Design review of a minibinder against a Weissella DUF1810 protein

The binder covers a largely helical, highly charged surface of the DUF1810 domain-containing protein from Weissella. The site takes in the target's N-terminal helix, a middle stretch of helices and loops, and its C-terminal tip, with scattered hydrophobic side chains among the charged ones. The binder has 84 residues, forming a short N-terminal loop and three helices. All structures and binding outcomes here are computer predictions, with nothing measured.

Target sequence: MDEALANDIKRFILAQDEANSFQTAVDELTAGKKDSHWMWWVFPQLRALGTSERAVYYGLADVDEARAYLANDTLQERLLKVTNIVLGLTTTDIEAVFGDVDARKLQAAWTLFEAVATDKTPFATGLDRYFDGERHSATLAEI

Starting binder: QAKMTAKEREAFRRRRYIYMYFQRNVIPAAPEDDDEALDKAFKEFLGSKSPEELDELYAKAEILYEKMMEEIDKEEKKLKKKKQ

In silico complex, binder last:
Amino acid sequence: MDEALANDIKRFILAQDEANSFQTAVDELTAGKKDSHWMWWVFPQLRALGTSERAVYYGLADVDEARAYLANDTLQERLLKVTNIVLGLTTTDIEAVFGDVDARKLQAAWTLFEAVATDKTPFATGLDRYFDGERHSATLAEI
Amino acid sequence: QAKMTAKEREAFRRRRYIYMYFQRNVIPAAPEDDDEALDKAFKEFLGSKSPEELDELYAKAEILYEKMMEEIDKEEKKLKKKKQ
């Protein structure tokens, strides 16, 4: 693992820790409705998918950085935690939970992490349950 | 579209460090839902700096980032020991 990449991904932990943002994501998803702005650092996507400075800052540069994200014990644990909370919701209407735009970011994130994870099961299950098994095409085109 | 080169990664890392400094020290109350306003403010900030000033800013931001990452590492080690 590239030590510079291992250091780069800690910006997500910083964002998740600030203002209790990760716990806010847990609480909102457990209640079945995203209400706050935390998508960028809780369900990250590839940098190439966005153009804003925030999209560039929180975008994962490529598959190697996505692998580095999952190699960090804290980030892996947190991503699996929020993924499992979503998988436990009684609704299948993911757009009612996340809104239209953020549902597409969820699809992008799960597609990316499925591609790089050793254990693909939680991400594949989410894609099957909430997106009819469809992977995010723009993400696939970039990897 | 495969992998970034080491040079490309370093250029993005530099931009991320400068952005982090900007967000924390220049406009810490940036609007959460207005990416356009934030992007404009950041571009104006960059345009106000000479190349030498940006180099100094990058050096400061790198030190700040490393300090914050050391604190994260300490807290992670403490949490792992408590869970044992």
């Amino acid at each position: 693992m590239d030590e510079a990449l291992a250091n780069d991904i800690k910006r997500f932990i910083l964002a998740q820790d600030e203002a209790n943002s990760f716990q806010t994501a847990v609480d909102e998803l457990t209640a079945g409705k995203k209400d706050s702005h935390w998508m960028w650092w809780v369900f990250p996507q590839l940098r190439a998918l966005g153009t804003s400075e925030r999209a560039v800052y929180y975008g994962l540069a490529d598959v190697d950085e996505a692998r580095a994200y999952l190699a960090n014990d804290t980030l892996q644990e947190r991503l699996l935690k929020v993924t499992n909370i979503v998988l436990g919701l009684t609704t299948t209407d993911i757009e009612a939970v996340f809104g239209d735009v953020d549902a597409r970011k969820l699809q992008a994130a799960w597609t990316l992490f499925e591609a790089v994870a050793t254990d693909k099961t939680p991400f594949a299950t989410g894609l099957d349950r909430y997106f009819d098994g469809e992977r995010h095409s723009a993400t696939l085109a970039e990897i | 579209q495969a992998k970034m080169t080491a040079k490309e990664r370093e250029a993005f890392r530099r931009r991320r460090y400068i952005y982090m400094y900007f967000q924390r020290n220049v406009i810490p109350a940036a609007p959460e839902d207005d990416d356009e306003a934030l992007d404009k403010a950041f571009k104006e900030f960059l345009g106000s700096k000479s190349p030498e000033e940006l180099d100094e800013l990058y050096a400061k931001a790198e030190i700040l980032y490393e300090k914050m990452m050391e604190e994260i590492d300490k807290e992670e080690k403490k949490l792992k020991k408590k869970k044992q």

Mutations are always in the binder, and each variant is built on and compared with the running best, initially the starting design.

R24T/E66L replaces Arg24 in helix 1, which forms a salt bridge with target Glu18, and Glu66 in helix 3, which hydrogen-bonds to target Asn7. Predicted binding is reduced. Thr24 has no stable partner and Leu66 only grazes Asn7, so either lost polar contact could be responsible.

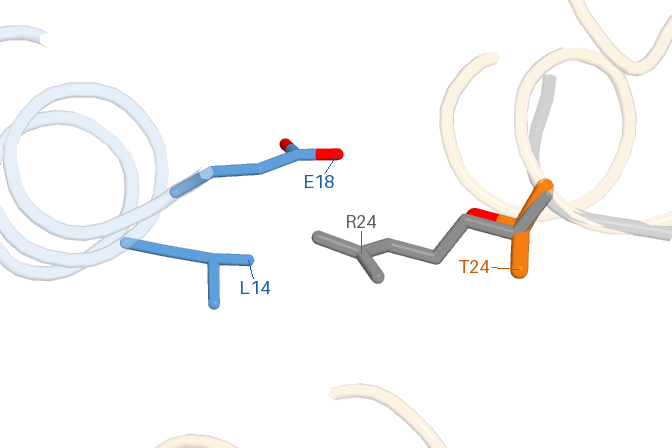
R24T beside target Leu14 and Glu18, with the old side chain gray, the new one orange and target residues blue. These views use one predicted model apiece and draw its polar contacts as dashes; only those that persist from model to model count as bonds in the text.

Q1G/M4Q/K83R alters both ends of the binder. Gln1 rests on target Glu142, Met4 lies against target Arg47 and Ala61, and Lys83 pairs with target Glu77. Predicted binding is essentially unchanged, and the starting design stays. Gly1 hardly reaches the target, but Gln4 retains Ala61 and a backbone hydrogen bond to target Asp62, while Arg83 preserves the salt bridge. The lost packing seems dispensable.

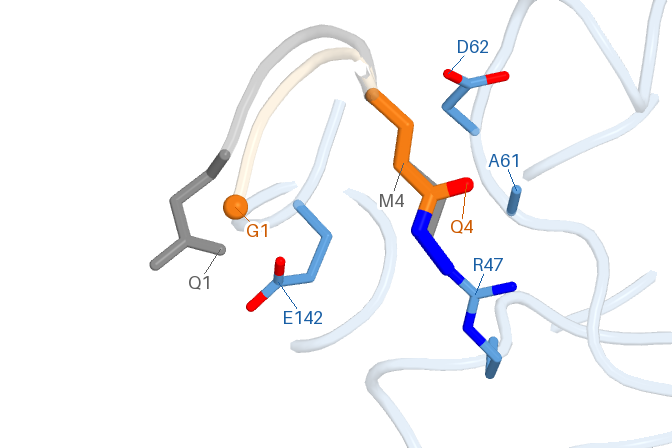
M4Q and Q1G with target Arg47, Ala61, Asp62 and Glu142.

R13N/D39Y/D73F touches all three helices. Arg13 pairs with target Asp8, Asp39 sits against target Ser52 and hydrogen-bonds to the backbone of Glu53, and Asp73 pairs with target Lys10. Computed binding drops sharply. The model cannot place this binder reliably, so there are no new contacts to read. Removing three charged contacts while adding two bulky rings may be too much together.

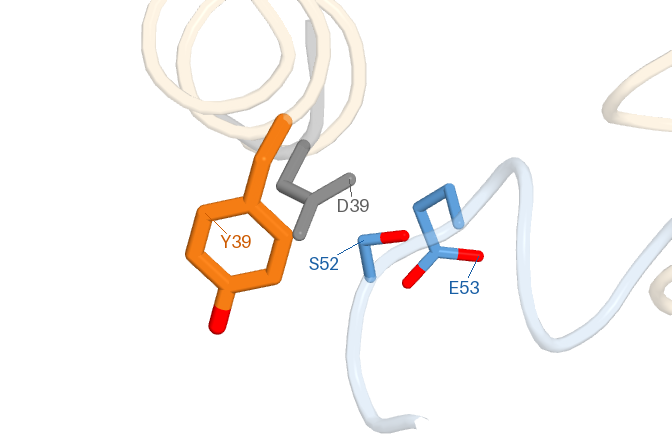
D39Y beside target Ser52 and Glu53.

R13N/K83N removes the positive charges facing target Asp8 and Glu77. The calculation disfavors it. Neither asparagine holds a contact, and binder Arg9 shifts from target Asp62 to Asp8. Asparagine is probably too short, as well as uncharged, to replace these salt bridges, though their separate worth is unknown.

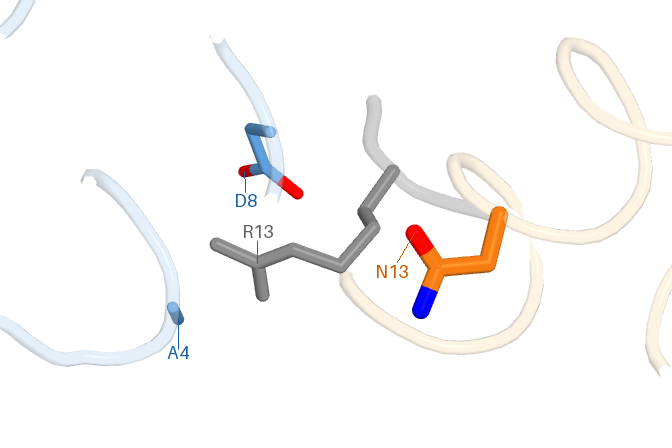
R13N near target Ala4 and Asp8.

R24S/D33E changes the partner of target Glu18 and lengthens loop residue Asp33, which only brushes target His37. Computed binding goes down. Glu33 now lies against His37, but Ser24 engages nothing. The missing salt bridge to Glu18, a loss shared with R24T, is the likelier cause.

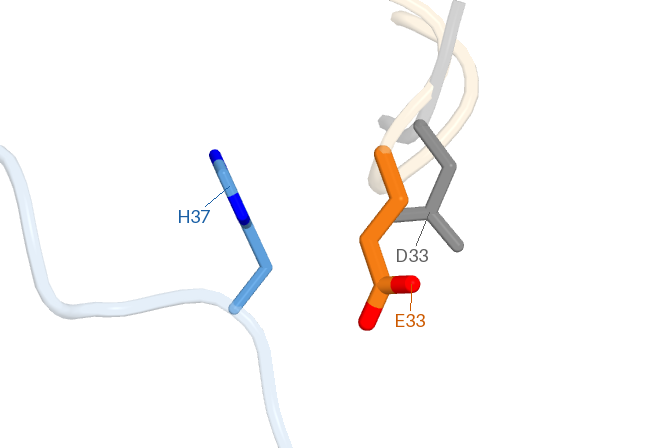
D33E beside target His37.

R9H/Y19L/Y65R replaces three well-connected residues. Arg9 bridges target Asp62 and Asp64 and touches Leu5, while Tyr19 lies on target Glu53 and Tyr57. Tyr65, in helix 3, hydrogen-bonds to the backbone of target Asn7, Asp8 and Arg11. Predicted binding is greatly reduced, and no dependable complex emerges. An arginine near target Lys10 and Arg11 could be repelled, but the three effects cannot be separated.

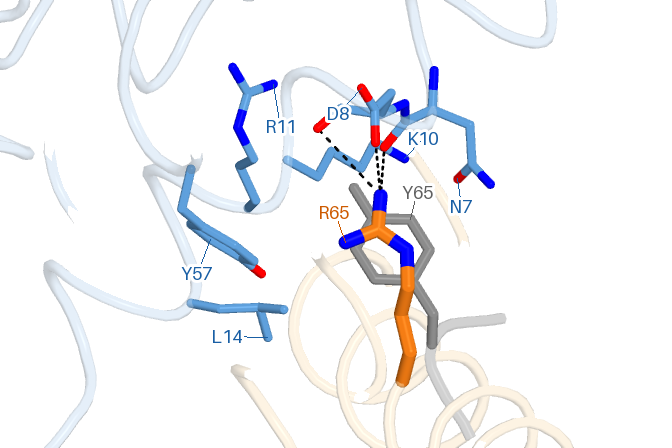
Y65R with target Asn7, Asp8, Lys10, Arg11, Leu14 and Tyr57.

K3A/Y65M/I72W changes Lys3, which pairs with target Asp64, the backbone-binding Tyr65, and Ile72, which sits on target Ile13 and Leu14. It is strongly disfavored by the calculation. Ala3 loses the salt bridge, and Met65 touches Leu14 without any hydrogen bonds. Trp72 leaves Leu14, reaching target Thr74 and hydrogen-bonding to Asp17. The losses apparently outweigh these new contacts.

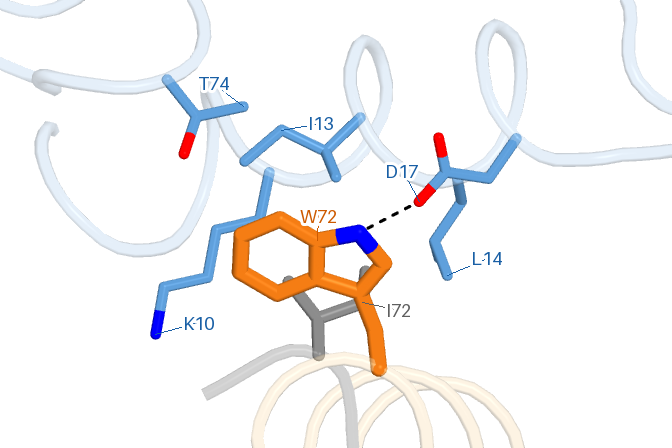
I72W with target Lys10, Ile13, Leu14, Asp17 and Thr74.

Q1S/F12W/Q23R alters Gln1 at target Glu142, Phe12 in helix 1 against target Arg47 and Val56, and Gln23, which has no lasting contact. Predicted binding is improved, and this becomes the running best. Trp12 lies against target Arg47, Ala61 and Glu65 and hydrogen-bonds to the backbone of Val56. Ser1 touches target Ile143, while Arg23 stays free. The indole, broader than a phenyl ring and able to donate a hydrogen bond, is a plausible source of the gain, though it is not tested alone.

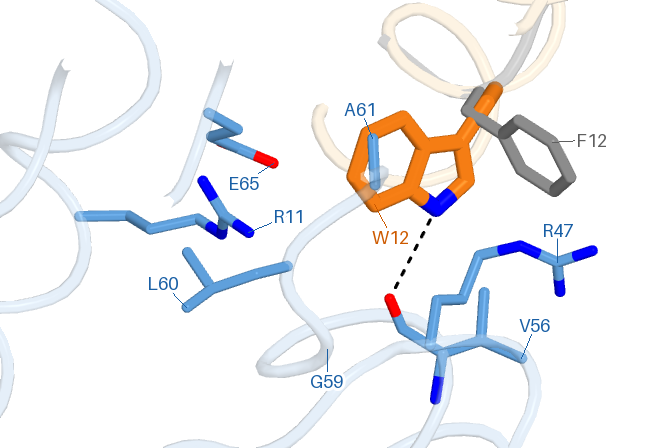
F12W with target Arg47, Val56, Ala61 and Glu65.

R16H/Y65H/E76Q replaces Arg16, which pairs with target Asp8 and lies on Tyr57 but is also close to the like-charged Arg11. It also changes Tyr65 on the target's first helix and Glu76, hydrogen-bonded to target Thr74. Computed binding holds level, so the running best stands. His16 hydrogen-bonds to target Glu53 and touches Val56 and Tyr57, Gln76 bonds to target Asn72 and Thr74, and His65 is nearly out of contact. Gains at 16 and 76 may offset the lost tyrosine contacts.

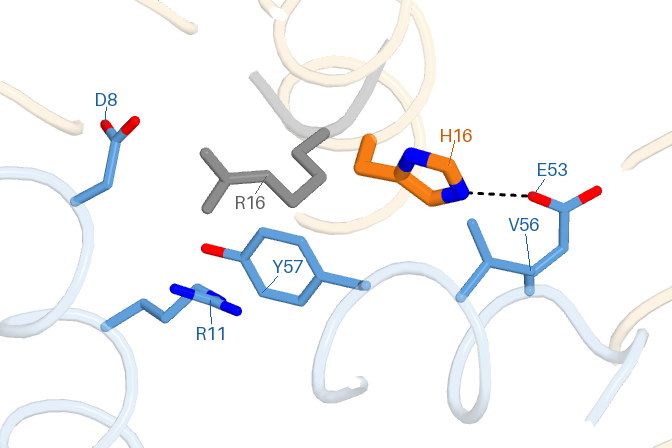
R16H with target Asp8, Arg11, Glu53, Val56 and Tyr57.

K3R/M4A/D73N changes Lys3 and Asp73, salt-bridged to target Asp64 and Lys10 respectively, and Met4, which rests on target Ala61. Computed binding goes up, and all three mutations are carried forward. Arg3 both pairs with and packs against Asp64, despite the nearby target Arg67. Ala4 makes the backbone hydrogen bond to target Asp62, and Asn73 hydrogen-bonds to Lys10. Binder Ala2 also gains target Ile143 and Arg9 regains Asp64, suggesting a better-seated N-terminus, although Trp12 loses its hydrogen bond.

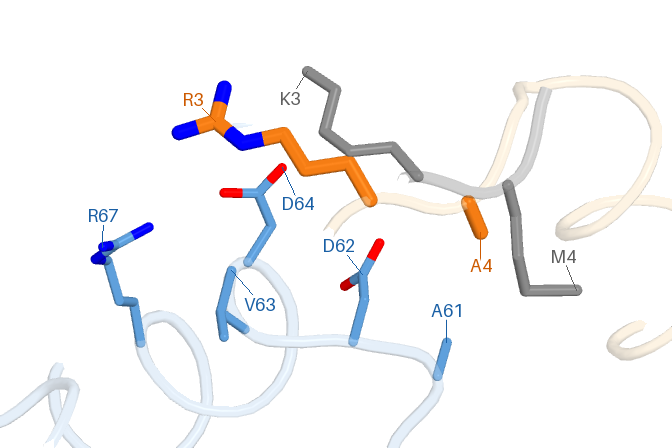
K3R and M4A with target Ala61, Asp62, Val63, Asp64 and Arg67.

R9K/D39Q/Y65W substitutes related side chains for Arg9 at target Asp62 and Asp64, Asp39 at target Ser52 and Glu53, and Tyr65 on the target's first helix. Predicted binding falls. Lys9 pairs only with Asp62, and binder Arg3 also lets go of Asp64. Gln39 merely touches Glu53, while Trp65 covers target Asp8, Lys10, Arg11 and Leu14 without hydrogen bonds. Packing seems a poor substitute for the polar contacts lost.

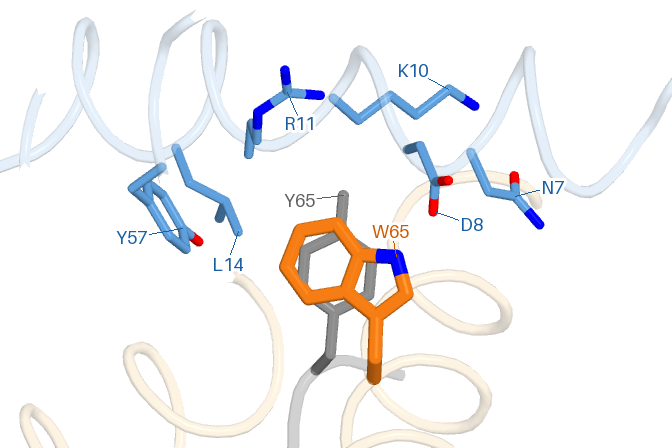
Y65W with target Asn7, Asp8, Lys10, Arg11 and Leu14.

E32Q/F42Y/N73E alters loop residue Glu32, whose backbone bonds to target Arg54, Phe42 in helix 2 against target Glu53, and Asn73 at target Lys10. The calculation disfavors this variant. Gln32 and Tyr42 keep those contacts, but Glu73 scarcely meets Lys10, and binder Glu76 loses its salt bridge to that lysine. Glutamate may be too long for position 73, though the other mutations could contribute.

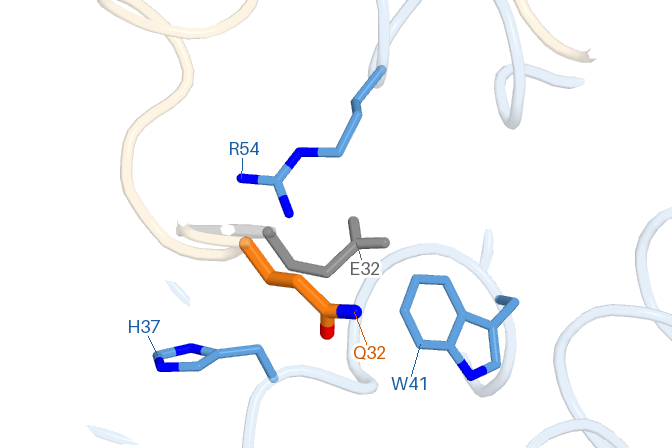
E32Q with target His37, Trp41 and Arg54.

A2E/R24N/Y65V replaces Ala2 against target Ile143, Arg24 at target Glu18, and Tyr65 on the target's first helix. Predicted binding is reduced. Asn24 and Val65 make no stable contacts, and Glu2 only skims target Asp62 and Glu142. Two lost attachments and an acid placed among acids are all plausible causes.

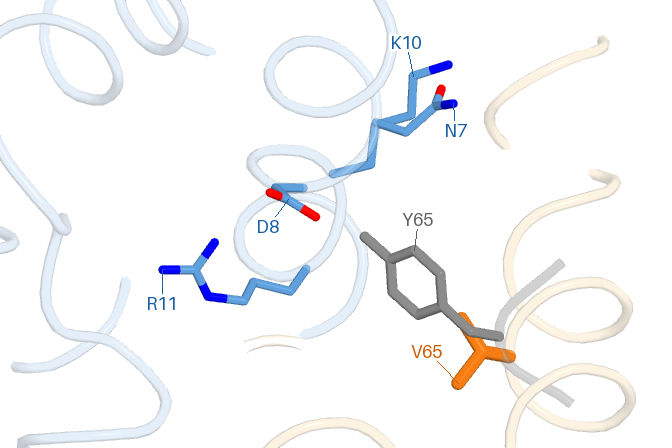
Y65V with target Asn7, Asp8, Lys10 and Arg11.

A2K/M69V changes Ala2 at target Ile143 and Met69 in helix 3, which lies on target Lys10 and Leu14. The calculation favors it, making it the running best. Lys2 forms a salt bridge with target Glu142 and hydrogen-bonds to the backbone of Ala141, while binder Ser1 settles against target Val63 and Ile143. Val69 retains only Lys10. Matching a positive charge to the target's acidic end probably explains the gain, although M69V may share the credit.

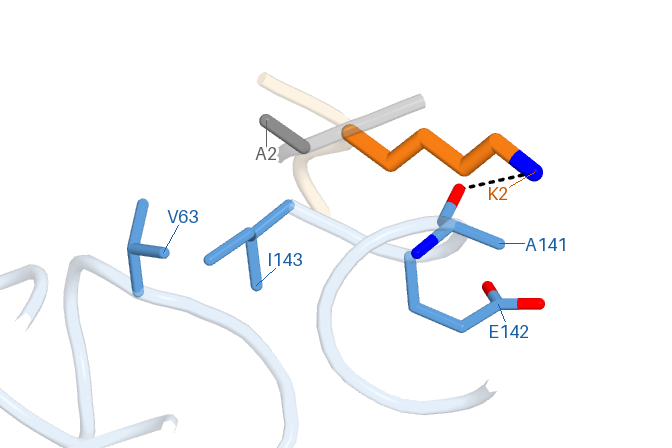
A2K with target Val63, Ala141, Glu142 and Ile143.

R16A/L38M/E62G trims Arg16, positioned by target Asp8, Arg11 and Tyr57, and replaces Leu38 against target Arg54 and Glu62, which has no steady partner. Predicted binding is about the same, and the variant is not kept. Ala16 still touches Tyr57, while Met38 and Gly62 touch nothing consistently. Binder Trp12 trades target Ala61 for Asp8 and Arg11. That shift, with relief of the repulsion from Arg11, may repay the lost salt bridge.

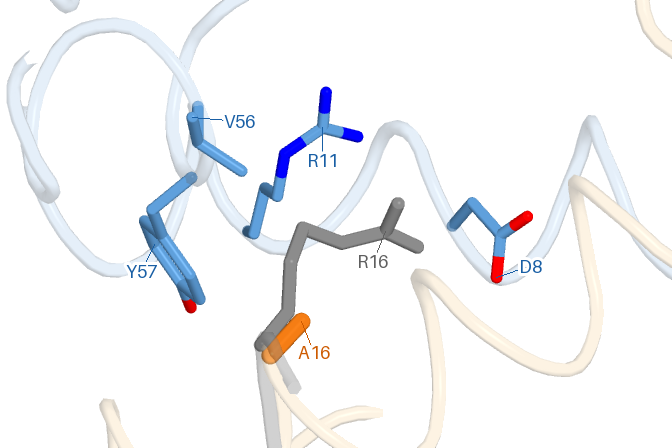
R16A with target Asp8, Arg11, Val56 and Tyr57.

R16A/P31A/K78E combines the same truncation beside target Asp8 and Arg11 with changes to Pro31 and Lys78, neither in steady contact. Computed binding again shows no clear change, leaving the running best in place. Ala16 keeps Tyr57, Ala31 and Glu78 remain unengaged, and Trp12 shifts as before, also regaining its bond to the target Val56 backbone. The repeat suggests that Arg16 brings little net benefit.

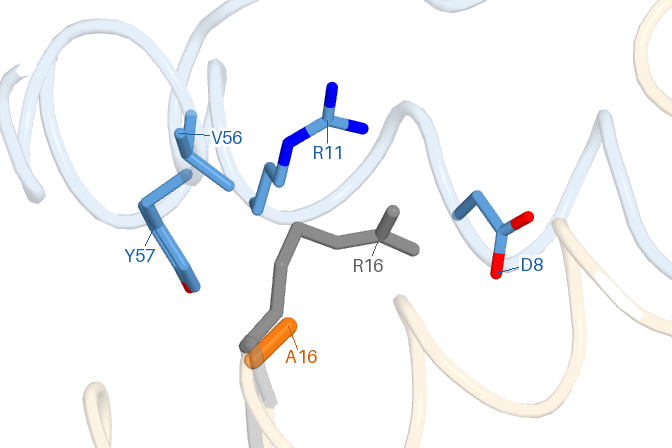
R16A in this variant, with target Asp8, Arg11, Val56 and Tyr57.

D33E/I72L/E75K changes Asp33, now against target His37, Ile72 on target Lys10, Ile13 and Leu14, and the unengaged Glu75. Predicted binding is effectively unchanged, so none is adopted. Glu33 and Leu72 reproduce the old contacts. Lys75 adds a salt bridge to target Asp17, perhaps cancelled by binder Glu76 losing target Lys10 and Asn72. The tolerance of D33E here also points to R24S as the cause of the earlier decline.

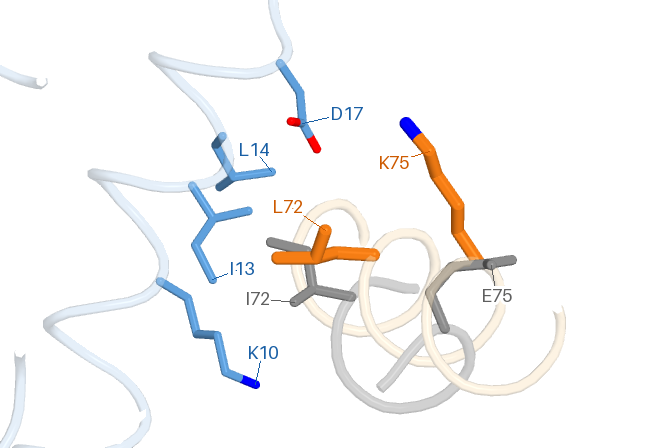
I72L and E75K with target Lys10, Ile13, Leu14 and Asp17.

R16G/Y19W/N73D removes the Arg16 side chain near target Asp8 and Arg11, enlarges Tyr19 on target Glu53 and Tyr57, and restores a charge opposite target Lys10. Computed binding stays level, and the running best is retained. Gly16 barely reaches Tyr57, Trp19 adds target Arg54, and Asp73 pairs with Lys10. Trp12 again moves toward Asp8 and Arg11, apparently compensating at position 16.

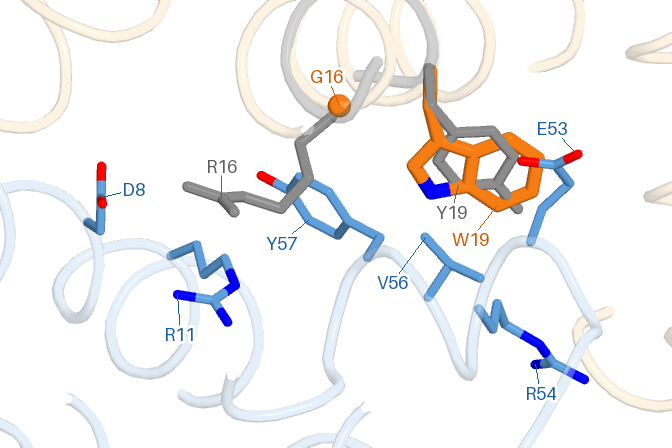
Y19W and R16G with target Asp8, Arg11, Glu53, Arg54, Val56 and Tyr57.

The best design overall carries Q1S/A2K/K3R/M4A/F12W/Q23R/M69V/D73N. Its predicted binding is much improved over the start, and its interface is modelled with confidence.

Final binder: SKRATAKEREAWRRRRYIYMYFRRNVIPAAPEDDDEALDKAFKEFLGSKSPEELDELYAKAEILYEKMVEEINKEEKKLKKKKQ

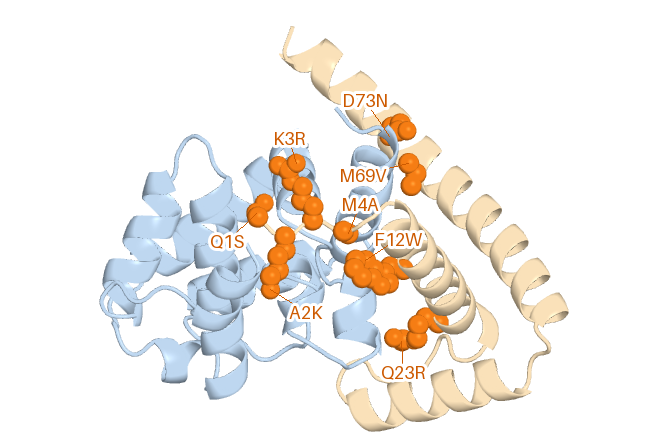
The whole final complex, with the target pale blue, the binder pale orange and side chains that differ from the start as orange spheres.

Since every variant combines mutations, preferences at single positions remain inferences. The predictions favor long, positively charged binder side chains facing the target's acids: Lys2 at Glu142, Arg3 and Arg9 around Asp62 and Asp64, Arg13 at Asp8, Arg24 at Glu18, and lysine or arginine at 83. They also favor tryptophan at binder position 12, against target Arg47 and Ala61, and an aromatic residue at 19 over target Tyr57.

On the target's first helix, the predictions favor binder Tyr65 for its hydrogen bonds to the backbone, isoleucine or leucine at 72 over Ile13 and Leu14, and asparagine or aspartate at 73 facing Lys10. Binder Asp39 is worth keeping at target Ser52 and Glu53, while binder positions 4 and 16 tolerate small residues.

The calculation disfavors variants with short neutral residues at binder positions 13 or 24, an acid at 2, or larger side chains at 39, 72 or 73. Replacing Tyr65 is also best avoided, since only the histidine variant holds its predicted binding, and that one gains contacts elsewhere.